A tryptophan sits in a loop of ribosome-recycling factor from Caulobacter vibrioides, offering a broad aromatic face to anything that approaches. Nearby are a tyrosine, an aspartate, an arginine and several short strands. This protein, which helps take ribosomes apart after translation, is our target, and we follow a 65-residue minibinder against it, one mutation at a time. Every structure and binding effect here is predicted by computer, and none is measured in a laboratory.

The target's sequence: MAAAEKPVLSRYRDRMDKAVSALKEEFGSLRTGRASASLLDQVMVEAYGSTTPLNAVASVSVPEPRQINVSVWDRGVVVSVEKAIRASGLGLNPVVEGQNLRIPIPPLTEERRRDLQKIAGKYAEQQKIAVRNVRRDANDDLKKAEKDGAIAEDERKKMETEVQKMTDDAIKRIDEALKTKEHEIMQV

The starting binder's sequence: MSYEEMLEEAYENLLKRLKGDAARRFERASKRAAERIRASGGDEEEDEAIMREMVLEYLRLQREQ

Co-folded model of the target and the binder:
């Protein structure tokens, strides 16, 4: 029979950290309609005899929550930038003002806003469940290690307390991420 | 936005896309462009040409790296 091994708590922390990271990635994929410079990251411009990213020929800024500004560095490229933005499939209608393009972003409907809030809440709850499952696995492993003689009862209790602290921290981080996303959704 | 401000933003955006020797060469080219813009006395056509030259240099360096 293989000897029992003392569980390594950092592995459970890593799993909890991955749940928090997964939530942040899911929130990043929610389309809120808020203006962001990253919205234009995929736009490619025909300039100087080549196809180049928009941000290699222009500065992109967000002066207001529903407006993107694009300042084109070379006046001879402005028409190409406007064309690329219109053709991007993003539904954007730039207004050309010299070397600057002003891009209005339409606001969310109330229906879409409510949908996004519901989806964000669902994502957060799913990751809290994942964190609690890690806690269950860790506590089960600790009880087995005690039963098999790899750790004493006092050590098992101390380690369970640490697992609970890791769990509470991860849940707090999930709650904070959700509140930030809900605030972002309310602003658009 | 002034051409000095545009150059600073272009430099920051373009430098991070370059590595090693290409980045060092671009940094030197950008310094020279900044000196030329300061010396131009606000000539918009000259400043625009300087910016175009800098972007063309970036594209050349990007292709070579």
């Amino acid at each position: 029979m293989a000897a029992a091994e003392k569980p390594v708590l950092s592995r459970y922390r890593d799993r909890m950290d991955k749940a928090v990271s997964a939530l942040k990635e899911e929130f990043g994929s929610l389309r809120t309609g808020r203006a962001s410079a990253s919205l234009l990251d995929q736009v490619m411009v025909e300039a100087y005899g080549s196809t180049t990213p928009l941000n290699a020929v222009a500065s992109v800024s967000v002066p207001e929550p529903r407006q993107i500004n694009v300042s084109v560095w070379d006046r001879g490229v402005v028409v190409s930038v406007e064309k690329a933005i219109r053709a991007s499939g993003l539904g954007l209608n730039p207004v050309v003002e010299g070397q600057n393009l002003r891009i209005p972003i339409p606001p969310l409907t109330e229906e879409r806003r409510r949908d996004l809030q519901k989806i964000a809440g669902k994502y957060a709850e799913q990751q809290k469940i994942a964190v609690r499952n890690v806690r269950r696995d860790a506590n089960d492993d600790l009880k087995k290690a005690e039963k098999d003689g790899a750790i004493a009862e006092d050590e098992r209790k101390k380690m369970e307390t640490e697992v609970q602290k890791m769990t509470d921290d991860a849940i707090k981080r999930i709650d904070e991420a959700l509140k930030t996303k809900e605030h972002e959704i309310m602003q658009v | 936005m002034s051409y000095e401000e545009m150059l600073e933003e272009a430099y920051e955006n373009l430098l991070k896309r370059l590595k090693g020797d290409a980045a060092r060469r671009f940094e030197r080219a950008s310094k020279r462009a900044a000196e030329r813009i300061r010396a131009s006395g606000g000539d918009e056509e000259e400043d625009e040409a300087i910016m175009r030259e800098m972007v063309l240099e970036y594209l050349r360096l990007q292709r070579e790296q």

The binder has three helices, and the first and third face the target. From the first, M6, A10 and L14 lie against the target's tryptophan, W73, while Y3, E9 and R17 hydrogen-bond to target Q99, S59 and N55, respectively. From the third, M51 and V55 also meet W73, and R52, V55, L56 and L59 gather around target Y48. Binder R52 forms a salt bridge with target D74, and binder E48 forms one with target R75. All mutations are in the binder, and each is judged against the running best, which begins as this design.

Trial 1 is A10->P, and it is predicted to weaken binding greatly. The alanine rests against target W73 from within the first helix. With proline there, the binder cannot be placed on the target with confidence. Proline lacks the backbone NH that a helix needs for its hydrogen bonds, so a likely explanation is that it distorts a helix carrying much of the interface. We keep the alanine.

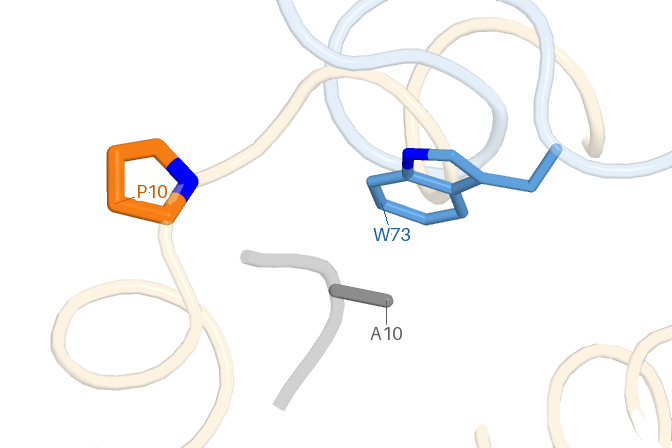
A10->P laid onto the earlier design's pose beside target W73, with the old side chain in gray, the new one in orange and target residues in blue. Only one of the repeated predictions is pictured each time, with dashes for its possible hydrogen bonds; a bond that most other predictions lack is treated as absent in the text.

In trial 2, L59->D is predicted to weaken binding. This leucine, on the third helix, lies against the ring of target Y48, and the aspartate variant has no reliable bound pose. We can infer that a short, charged side chain is a poor substitute here: it covers less of the ring and is costly to pull away from water. Leucine stays.

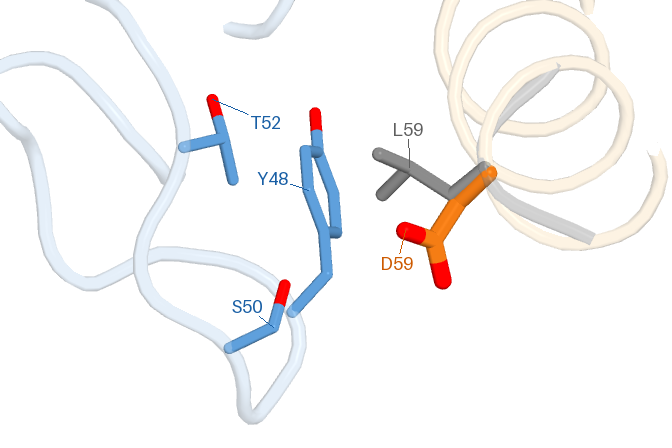
L59->D laid onto the earlier design's pose, with target Y48, S50 and T52.

Trial 3, R17->S, leaves predicted binding about where it was. The arginine reaches from the first helix to hydrogen-bond with target N55, whereas the much shorter serine makes no lasting contact. That bond seems to be worth little, perhaps because water can satisfy both partners about as well. With nothing gained, the running best keeps R17.

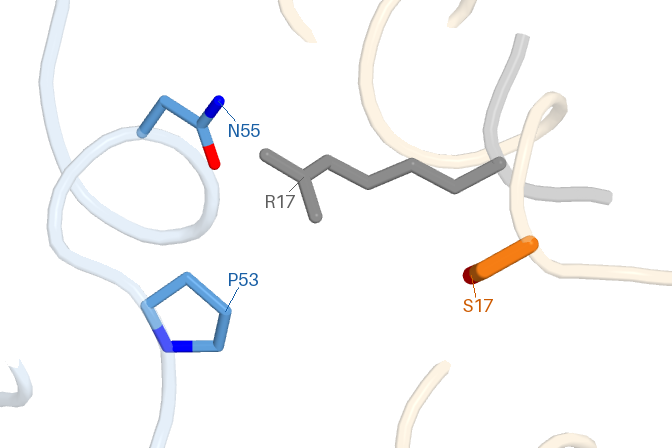
R17->S, shown with target P53 and N55.

With R52->F in trial 4, the prediction is for much weaker binding. This third-helix arginine does two jobs, lying against target Y48 and pairing its positive charge with target D74. Phenylalanine could in principle pack against a tyrosine, but it has nothing to offer an aspartate, and the variant's placement becomes uncertain. The lost salt bridge is a plausible cause, though the ring's rigid shape may also matter. The mutation is dropped.

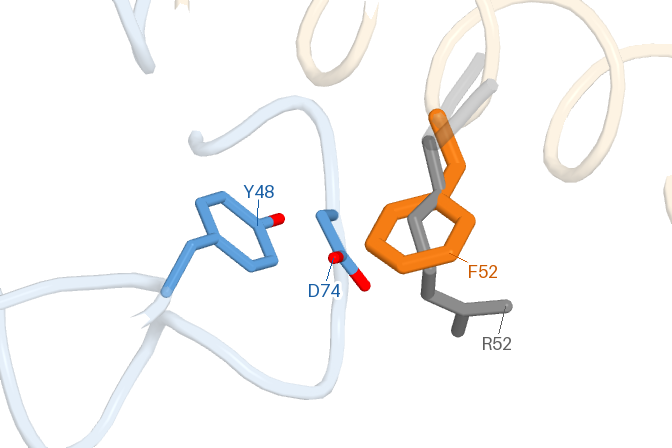
R52->F, shown with target Y48 and D74.

Trial 5 makes L56->S, and predicted binding weakens. One helical turn along from binder R52, the leucine sits against target Y48, which the serine only grazes. As in trial 2, a smaller, polar side chain replaces a leucine, and the two results suggest that this tyrosine is best covered with nonpolar surface. The starting design is still the running best.

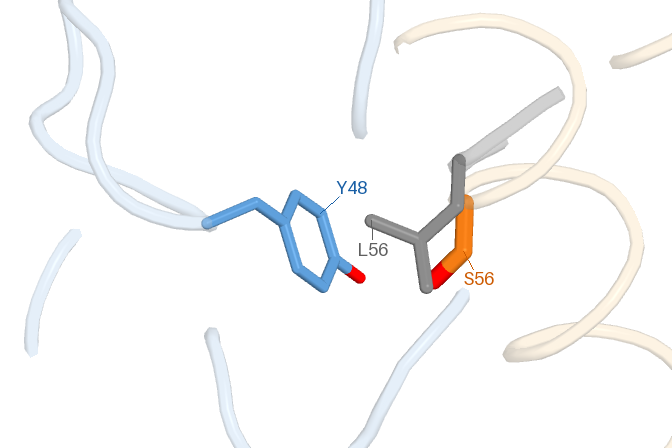
L56->S, shown with target Y48.

In trial 6, M54->L is predicted to strengthen binding. Neither the methionine nor the leucine at this third-helix position makes sustained contact with the target. Elsewhere, binder E48 now packs against target D74, but that hardly explains the gain. Leucine is less flexible than methionine and may steady the binder's own fold, although this is conjecture. The variant becomes the running best.

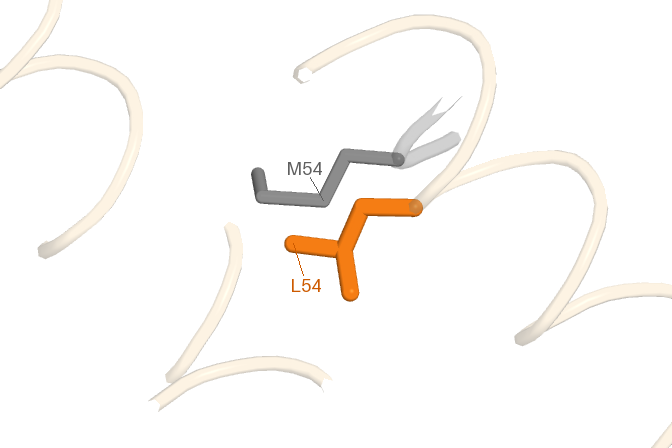
M54->L, with no target residue near enough to be drawn.

Trial 7 adds M6->H, which also strengthens binding in the prediction. The methionine, early in the first helix, packs only against target W73. Histidine keeps that contact, leans on target S71 and hydrogen-bonds to target S59. A flat ring bearing polar nitrogens seems well suited to a spot where a tryptophan meets serines.

The neighbors adjust too. Binder Y3 leaves target Q99 to lie against W73 and hydrogen-bond to its backbone, and binder L14 picks up target P53. Meanwhile, binder A10 loses touch with W73, and R17 gives up its bond to target N55. The benefit may therefore come partly from the way the whole helix settles. The running best now carries M6->H/M54->L.

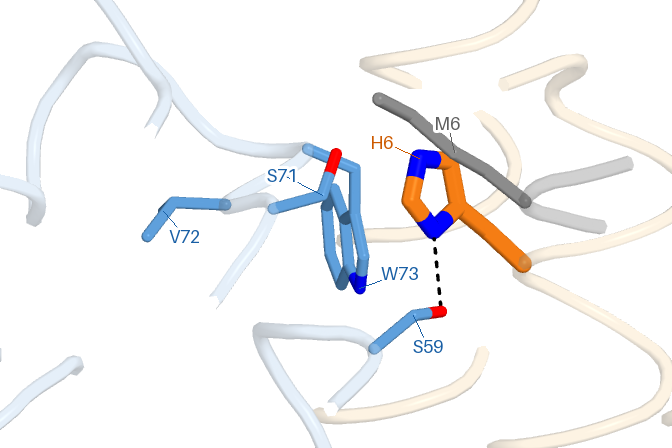
M6->H, shown with target S59, S71, V72 and W73.

For trial 8, E35->A, the predicted effect on binding is negligible. The position is on the second helix, and neither side chain has a persistent contact with the target. Removing a charge away from the interface apparently matters little here, and the mutation is not carried forward.

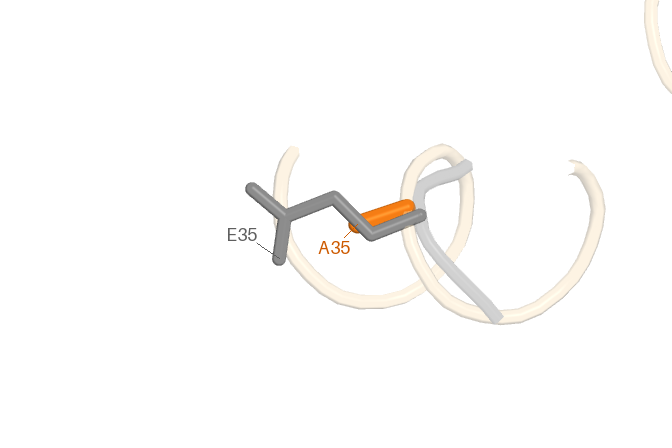
E35->A, with no target residue within drawing range.

Trial 9 brings E9->H, and predicted binding strengthens. The glutamate, one turn along from binder H6, hydrogen-bonds to target S59. The histidine instead packs against target N55 and S59 and hydrogen-bonds to the backbone of target V60. Its ring probably helps by covering this polar surface while still supplying a hydrogen bond. The gain comes even though binder E48 loses its packing on target D74 and its bond to the backbone of target R75. The running best becomes M6->H/E9->H/M54->L.

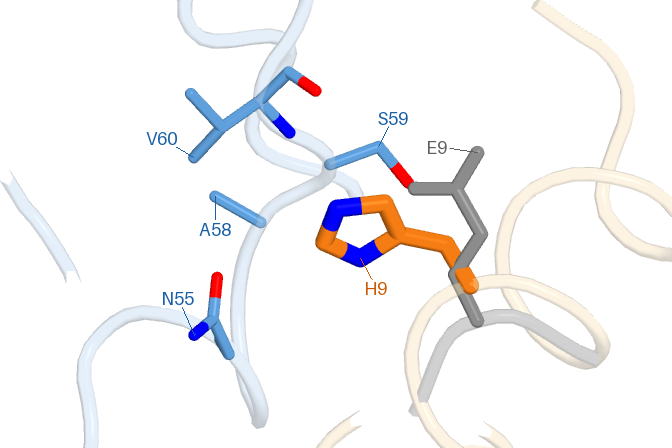
E9->H, shown with target N55, A58, S59 and V60.

N13->Q, in trial 10, makes little difference to predicted binding. The first-helix asparagine lies against target N55, and so does the glutamine, which carries the same amide on a chain one carbon longer. The contact seems to tolerate either length, and N13 remains.

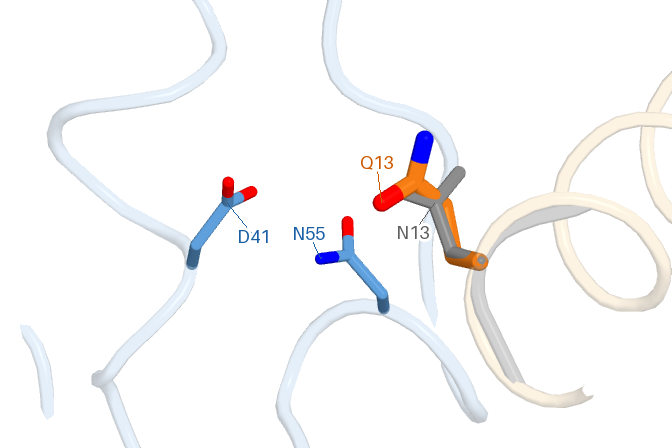
N13->Q, shown with target D41 and N55.

Trial 11 is V55->F, predicted to weaken binding sharply. The valine projects from the third helix and meets target Y48, A56 and W73. Phenylalanine keeps these partners and reaches target T52 and V57 as well, so a longer list of contacts is no guarantee of a better fit.

Look at what happens to the first helix. Binder H9 loses target N55 and its bond to the V60 backbone, bonding to S59 instead, and binder L14 comes away from target P53. New contacts from binder M1 to target S71, and from binder N13 to the backbone of target N55, do not make up for it. The ring is probably too large for the space and shifts the binder. We keep valine.

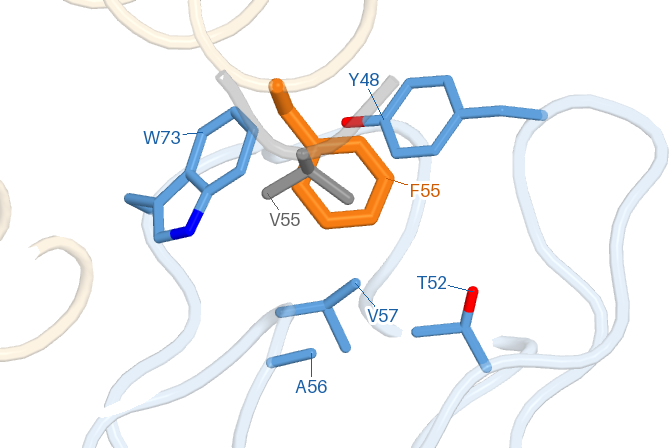
V55->F, shown with target Y48, T52, A56, V57 and W73.

In trial 12, E48->A leaves binding essentially unchanged in the prediction. In the running best, this third-helix glutamate packs against target W73 but sits near the like charge of target D74. Alanine removes that charge and only brushes W73, while binder L59 loses contact with target Y48. Relief from repulsion may offset the lost packing, or both may be minor. The running best stands.

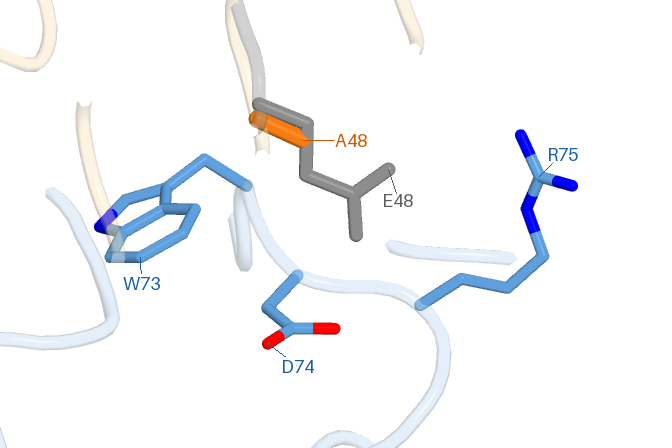
E48->A, shown with target W73, D74 and R75.

Trial 13 tries L14->W, and a large weakening of binding is predicted. The leucine fits against target P53 and A56. Tryptophan leaves P53, packs on target A56 and W73, and hydrogen-bonds to the A56 backbone. Around it, the first helix regains some of its starting contacts: Y3 with target Q99, A10 with target W73, and R17 with target N55. However, binder H6 loses target S71, H9 loses target N55, and M1 loses target S59. The bulky ring appears to push the helix out of the seating that suits the histidines. Leucine is retained.

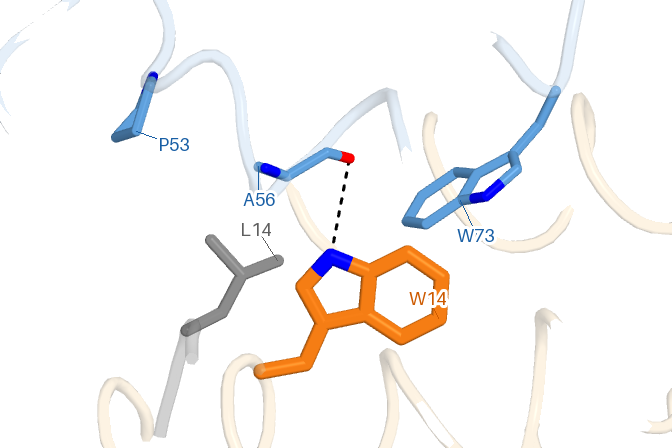
L14->W, shown with target P53, A56 and W73.

Trial 14, E48->V, is predicted neither to strengthen nor to weaken binding appreciably. Valine packs against target D74 instead of W73, without the glutamate's charge clash. Binder R52 loses its contact with W73, and binder L59 loses target Y48. Since glutamate, alanine and valine fare alike, this position seems to contribute little, and E48 stays.

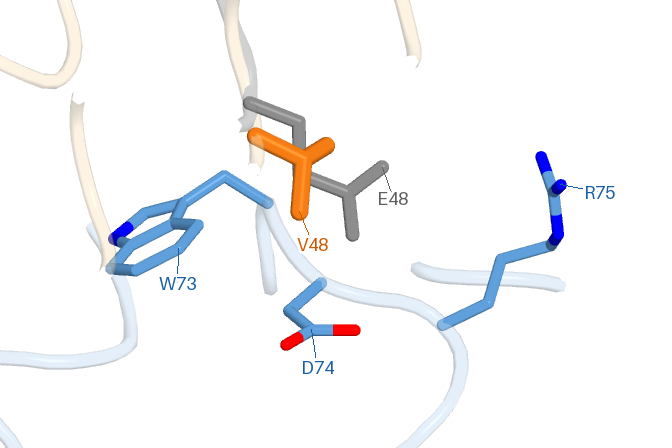
E48->V, shown with target W73, D74 and R75.

In trial 15, Y58->H weakens predicted binding severely. The tyrosine, on the third helix, lies against target P53, a favorable kind of pairing between an aromatic ring and a proline. The smaller, more polar histidine holds no steady contact with the target, and binder H9 also loses target N55. Binder E48 regains its contacts with target D74 and the R75 backbone, without rescuing the design. The likely lesson is that this proline needs a larger, less polar partner, so Y58 is kept.

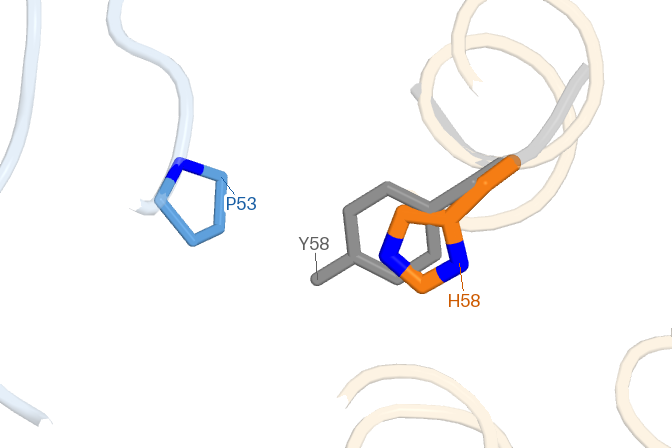
Y58->H, shown with target P53.

The best design overall is M6->H/E9->H/M54->L. It is predicted to bind far more strongly than the starting design, and its interface is modelled with confidence.

Its sequence: MSYEEHLEHAYENLLKRLKGDAARRFERASKRAAERIRASGGDEEEDEAIMRELVLEYLRLQREQ

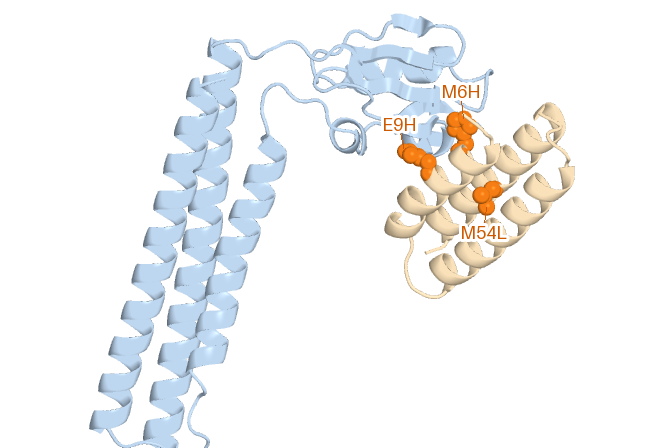
The whole final complex, with the target in pale blue, the binder in pale orange and the side chains that differ from the start as orange spheres.

So what does this target want? The predictions favor a binder that surrounds target W73, here with Y3, H6, M51, R52 and V55. They favor histidines at binder positions 6 and 9, where rings can both pack and hydrogen-bond along the strand bearing target S59 and V60. Around target Y48, they favor leucines at 56 and 59, together with an arginine at 52 that also pairs with target D74. Target P53 is best served by leucine at 14 and tyrosine at 58, and position 55 by a compact nonpolar residue such as valine. Leucine at 54 is preferred too, though it has no steady contact with the target.

Binder positions 13, 17, 35 and 48 tolerate the substitutions tried. What the predictions disfavor is proline within the first helix, large rings at 14 or 55, phenylalanine in place of the salt-bridging arginine, and smaller, more polar side chains where the binder covers target Y48 and P53.